The target is a DNA binding HTH domain-containing protein from Listeriaceae.

Target sequence: MVKLTRTKKSISTLDMYYEEHIDNFVDLKTYLSEVEAHCIKKMIERNDGNMTQAAIQLGIHRSILYRKLNGFDKKK

Starting minibinder sequence: SSSRSKREIAKIILRQGGDVEDVERLVRRQAREVGKEELIRKGVRTARMEENVRSEEEREEVVRRMDEVFDEMDQ

Predicted starting complex, target first:
């Protein structure tokens, strides 16, 4: 009961992000990749440029983080 | 190939005083990806300049030089 109310509020935040970015939608894969790249950038900024700590907070191994960054640069 | 993501992250690390070895890793990855491994030495040397930065002006110069390295990789 109480958790449902909090979940509904969290979904509203995601709706705002979606609405702000939907006009740049090309396809689902590209859209999700841009969201992921942005999240990674912000997490590294939050951790004062520390890649290891950013990877920990993202829940992925540091090597995976580097592979994702490389993959973002290969998209076209 | 583009270097956009690796370039942005390298610049963040340099501006925030992060681990220079991470910048070196990004440089090596991009240089190898685009087949311009001759730029690795230049990029690594540039990243290591951060270790001797004494002012915000010097930090901005290191960031600018690193941006140039990535520009060369994108040519």
């Amino acid at each position: 009961m109480v958790k449902l109310t909090r979940t509904k509020k969290s979904i509203s935040t995601l709706d705002m992000y979606y609405e702000e970015h939907i006009d740049n939608f090309v396809d689902l894969k590209t859209y999700l990749s841009e969201v992921e790249a942005h999240c990674i950038k912000k997490m590294i900024e939050r951790n004062d440029g520390n890649m290891t700590q950013a990877a920990i907070q993202l829940g992925i191994h540091r090597s995976i983080l580097y592979r994702k960054l490389n993959g973002f640069d290969k998209k076209k | 190939s583009s270097s956009r993501s690796k370039r942005e992250i390298a610049k963040i690390i340099l501006r925030q005083g992060g681990d220079v070895e991470d910048v070196e890793r990004l440089v090596r990855r991009q240089a190898r990806e685009v087949g311009k491994e001759e730029l690795i030495r230049k990029g690594v040397r540039t990243a290591r300049m951060e270790e001797n930065v004494r002012s915000e002006e010097e930090r901005e110069e290191v960031v600018r030089r690193m941006d140039e390295v990535f520009d060369e990789m994108d040519q």

All structures and binding outcomes here come from computation rather than measurement.

## Candidate 1

Q: What is the predicted consequence of the binder edits K6D and I13V for target engagement?

A: Probably much weaker engagement than the starting design, which remains the parent. No reliable binding pose emerges. In the parent's first helix, K6 salt-bridges target D73 and hydrogen-bonds to N70, while I13 rests on target G49 and M51. Aspartate could repel D73 and valine offers less bulk, but their effects cannot be separated.

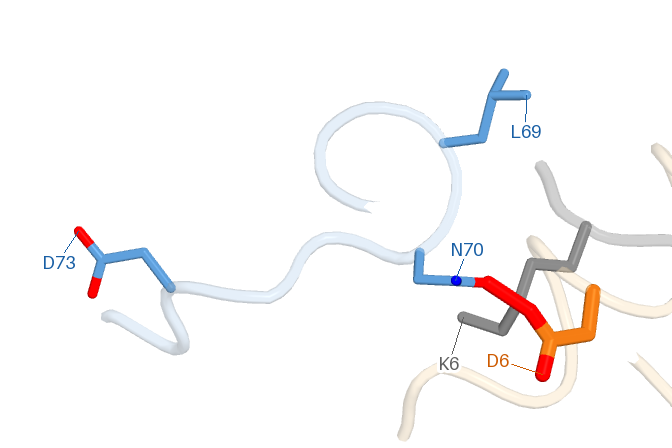
K6D near target L69, N70 and D73, with the old side chain gray, the new one orange and target residues blue. Dashes in these pictures mark polar contacts in a single prediction; some don't hold up in repeat predictions, and the text doesn't count them.

## Candidate 2

Q: How does S2D alter the interaction between binder and target?

A: The predicted interaction is essentially unaltered, so the parent stays. This loop position loses a backbone hydrogen bond with target D73 and places a like charge beside it, apparently at little cost.

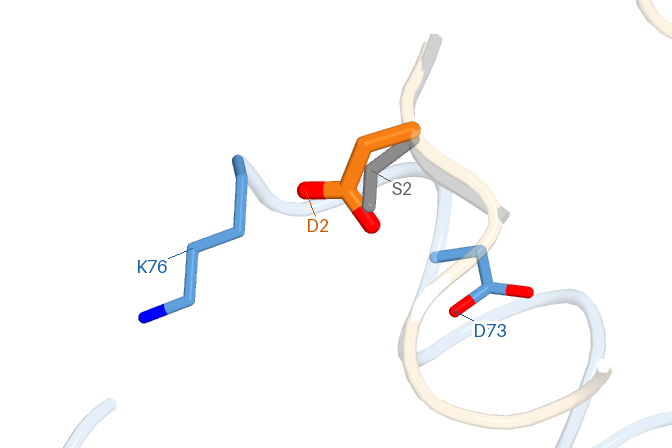
S2D with target D73 and K76.

## Candidate 3

Q: If the parent acquires Q30H, which way would binding move?

A: Probably nowhere; predicted binding stays flat, and the edit is dropped. Q30, in the binder's second helix, only grazes target D73, and histidine finds no lasting contact.

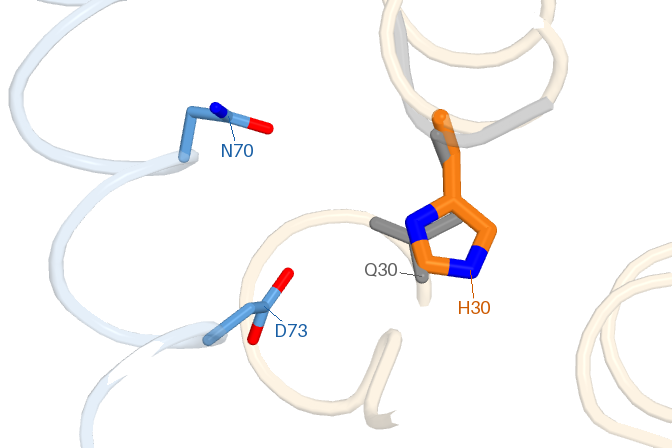
Q30H with target N70 and D73.

## Candidate 4

Q: What does I12R do to the binder's affinity for the target?

A: It lowers predicted affinity sharply and is not kept. I12, in the first helix, lies against target K41 and E45, whereas the variant cannot be placed reliably. Arginine may fit their aliphatic stems poorly and bring unwelcome positive charge toward K41.

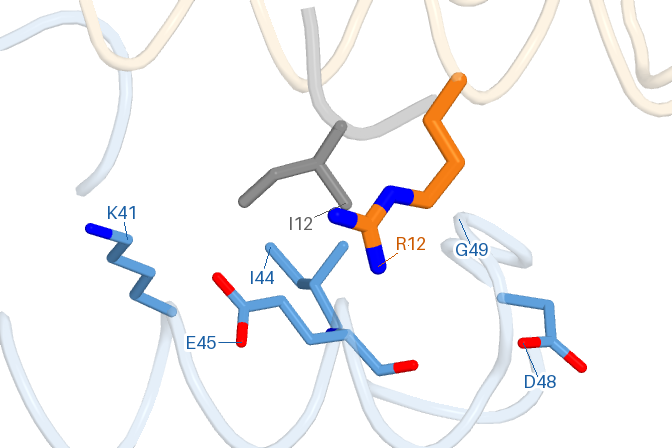
I12R with target K41, I44, E45 and D48.

## Candidate 5

Q: What consequence is predicted for target engagement with D22E?

A: Probably far weaker engagement, with no dependable pose, so the parent stands. From the second helix, D22 salt-bridges target R62, hydrogen-bonds to Y66 and nestles against M51 and Y66. Glutamate keeps the charge but adds a carbon, suggesting that reach matters here.

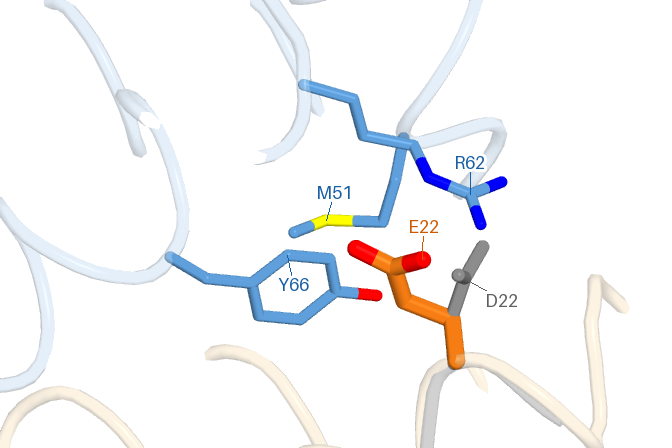
D22E laid onto the parent's pose, with target M51, R62 and Y66.

## Candidate 6

Q: How do I9M and I12F together alter the interaction?

A: The modelled interaction is greatly diminished, and neither edit is kept. In the parent's first helix, I9 sits among target K41, I44, M51 and L69, with I12 against target K41 and E45. Both replacements are hydrophobic, so shape may be the problem, though the variant gives no trustworthy pose to check.

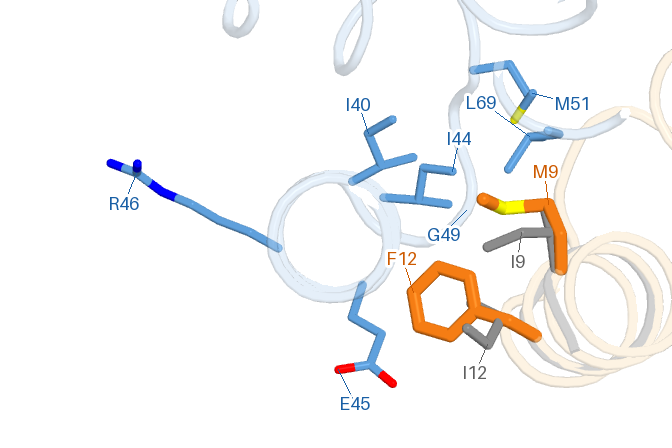
I9M and I12F laid onto the parent's pose, with target I44, E45, M51 and L69.

## Candidate 7

Q: Were the parent to acquire S3T and K6Y, where would binding go?

A: Steeply downward, the prediction says, with no settled pose; both edits are dropped. Binder loop residue S3 only brushes target D73, whereas tyrosine at position 6 removes the charge that pairs with it. That loss is a plausible cause, though it is not isolated.

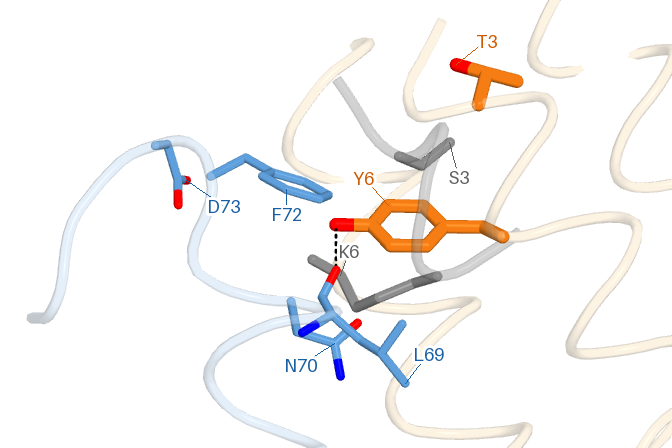
K6Y and S3T with target L69, N70, F72 and D73.

## Candidate 8

Q: What does E33S do to affinity?

A: Nothing meaningful; predicted affinity holds steady, and the parent stays. E33, in the second helix, forms a salt bridge with target K74, while serine merely skims N70 and K74. The bridge appears dispensable.

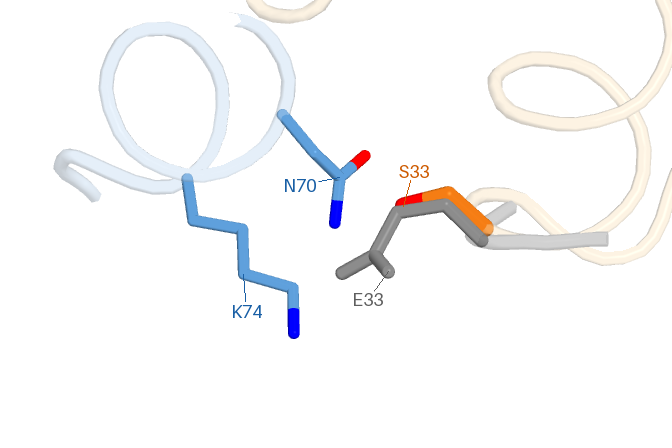
E33S with target N70 and K74.

## Candidate 9

Q: What do D19E and Q30F mean for predicted target engagement?

A: Probably much weaker engagement, so neither is kept. Binder loop residue D19 hardly reaches target G49, and second-helix Q30 hardly reaches target D73. Such marginal contacts do not explain why the variant lacks a reliable pose.

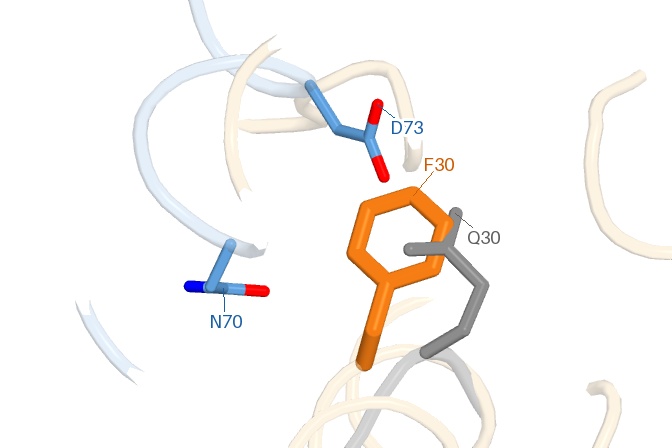
Q30F laid onto the parent's pose, with target N70 and D73.

## Candidate 10

Q: How do I9Q and I12Y change the interaction?

A: The predicted interaction is severely diminished, with no convincing pose, and the parent stands. Glutamine puts a polar amide where I9 meets target I44, M51 and L69, and tyrosine may crowd target K41 and E45. Either first-helix edit could be responsible.

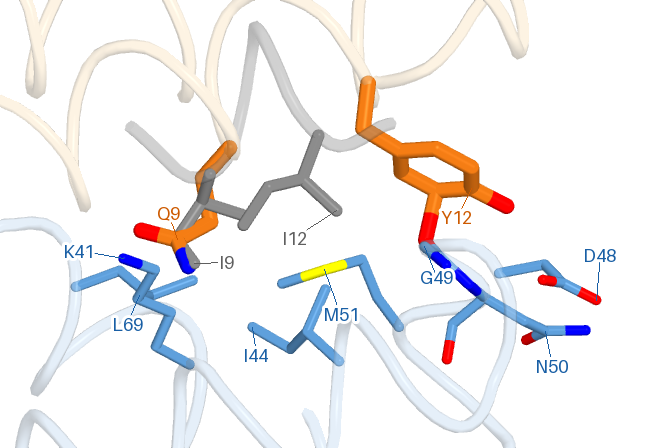
I9Q and I12Y with target K41, I44, M51 and L69.

## Candidate 11

Q: If the parent takes on R29M, which direction would binding move?

A: Strongly upward in the prediction, making this the new parent. R29, in the second helix, leans on target Y66; methionine keeps that contact and also lies against target N70. A flexible, uncharged chain may settle better beside the aromatic ring.

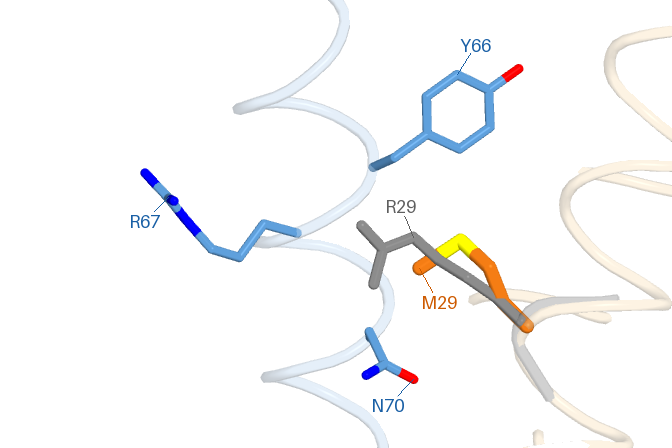
R29M with target Y66, R67 and N70.

## Candidate 12

Q: What does S5K do to affinity?

A: It lowers predicted affinity greatly and is dropped. S5, in the first helix, touches target F72 and hydrogen-bonds to D73. Lysine instead reaches target S33 and A37. Binder R4 gains a salt bridge to target E34, and K6 a hydrogen bond to the backbone of target L69, but both lose their backbone bonds to D73, and K6 its salt bridge. Losing this hold on D73 probably outweighs the gains.

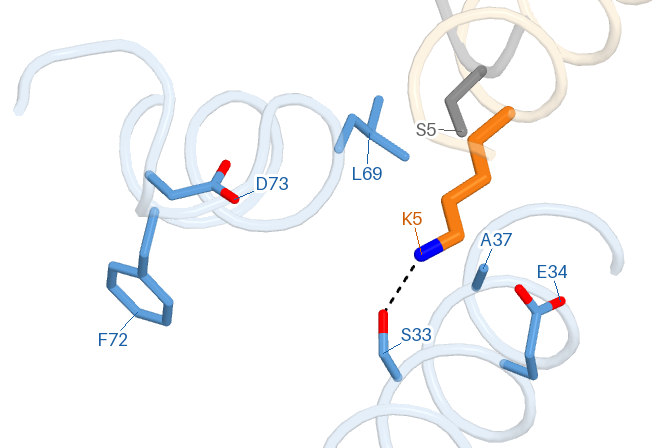
S5K with target S33, A37, F72 and D73.

## Candidate 13

Q: What is the predicted consequence of S5L for engagement?

A: Probably no change, so the parent stays. Leucine packs against target A37, K41, L69 and F72 and keeps the backbone bond to D73, but gives up serine's side-chain bond. Binder R4 pairs with target E34 while approaching like-charged K41. Gains and costs may cancel.

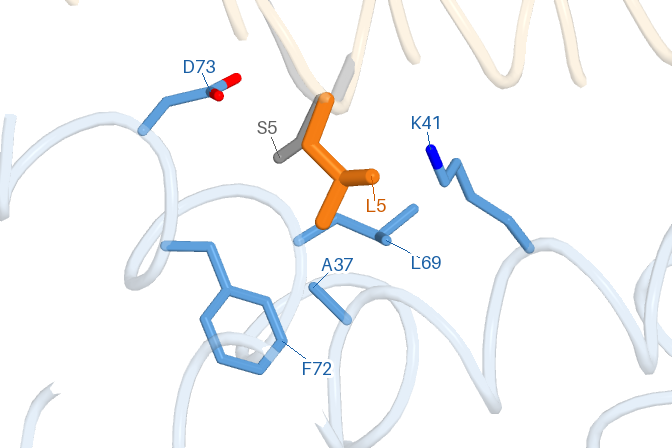
S5L with target A37, K41, L69, F72 and D73.

## Candidate 14

Q: How does S5M alter the interaction?

A: The predicted interaction is enhanced, and S5M joins R29M in the parent. Methionine retains target F72 and the backbone bond to D73 and adds packing against A37, although binder K6 leaves target L69. Its unbranched, nonpolar chain may fit more comfortably, but the contacts alone do not explain its advantage over leucine.

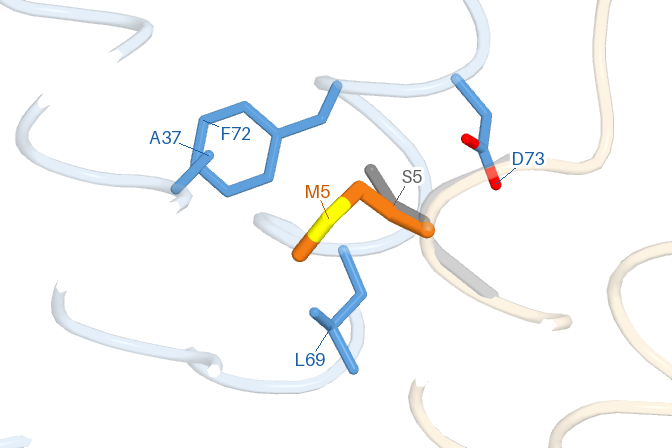
S5M with target A37, L69, F72 and D73.

## Candidate 15

Q: Should the parent acquire E8D, which way would binding move?

A: It is expected to stay flat, and E8 is retained. The shorter acid in the first helix still salt-bridges target K41, so either length seems to serve. Added packing of D8 on target K41 and M5 on target I40 brings no evident benefit.

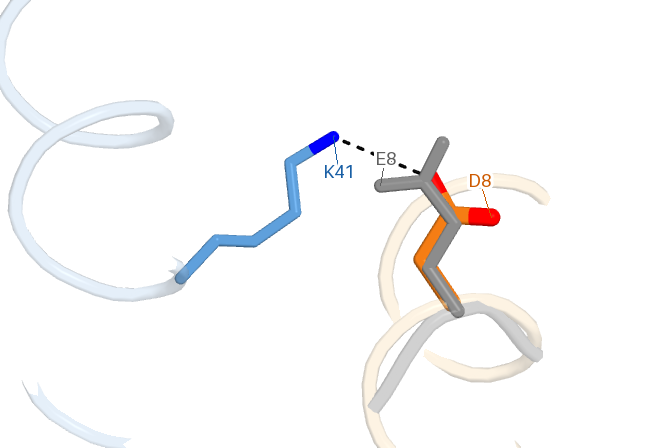
E8D with target K41.

## Candidate 16

Q: What do R4Y and Q16K do to affinity?

A: They raise predicted affinity, and both first-helix edits enter the parent. Y4 keeps the backbone bond to target D73. K16 trades glutamine's hydrogen bonds to the backbone of target E45 and G49 for a salt bridge with D48, while binder D22 loses its packing against target Y66. The new bridge may help, but neither edit is tested alone.

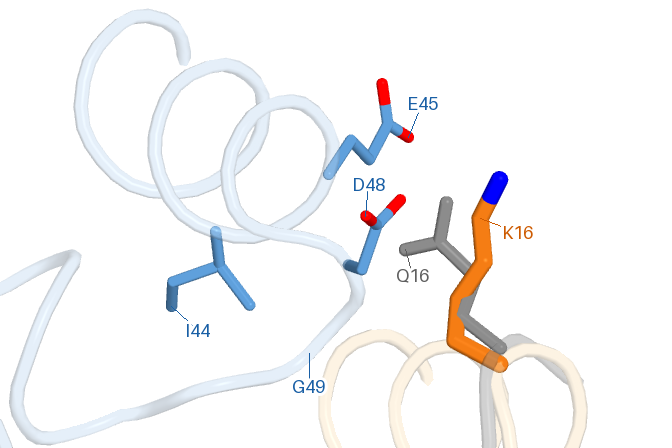
Q16K with target E45, D48 and G49.

## Candidate 17

Q: What consequence do K6N and M29V have for predicted engagement?

A: Probably far weaker engagement, so both are dropped. N6 still hydrogen-bonds to target D73 but loses the salt bridge and the bond to N70. The shorter V29 touches target N70 but no longer Y66, and binder K16 loses its bridge to target D48. Any of these losses could contribute.

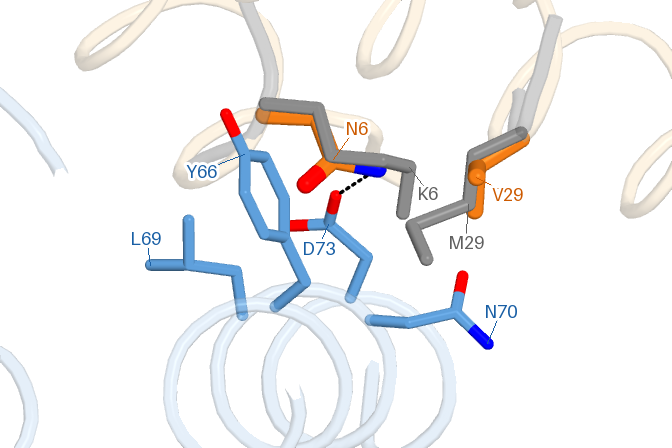
K6N and M29V with target Y66, N70 and D73.

## What the target wants

Q: Which design ranks best overall?

A: Candidate 16, carrying R4Y, S5M, Q16K and R29M, is predicted to bind far better than the start.

Its sequence: SSSYMKREIAKIILRKGGDVEDVERLVRMQAREVGKEELIRKGVRTARMEENVRSEEEREEVVRRMDEVFDEMDQ

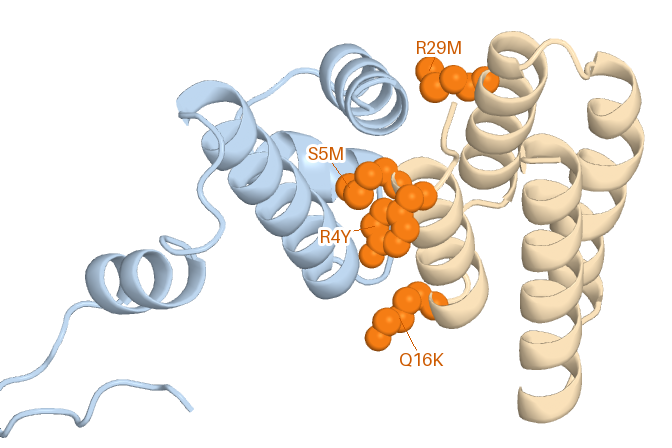
The whole final complex, target pale blue and binder pale orange, with side chains that differ from the start as orange spheres.

Q: What do the predictions favor in a binder?

A: On the first helix, they favor methionine at 5 against target A37 and F72, lysine at 6 beside target N70 and D73, and backbone bonds from positions 4 to 6 to D73. Isoleucines at 9, 12 and 13 cover the surface around target K41, I44 and M51. Lysine at 16, facing target D48, is favored in company with tyrosine at 4.

On the second helix, they favor the short acid aspartate at 22, for target R62 and Y66, and methionine at 29, across target Y66 and N70. Binder positions 2, 8 and 33 tolerate the edits tried.

The predictions argue against lysine at 5, arginine at 12 and glutamate at 22. On the evidence of paired edits only, they also discourage replacing K6 or I9, placing aromatic rings at 12, shortening 13 or 29, and combining D19E with Q30F.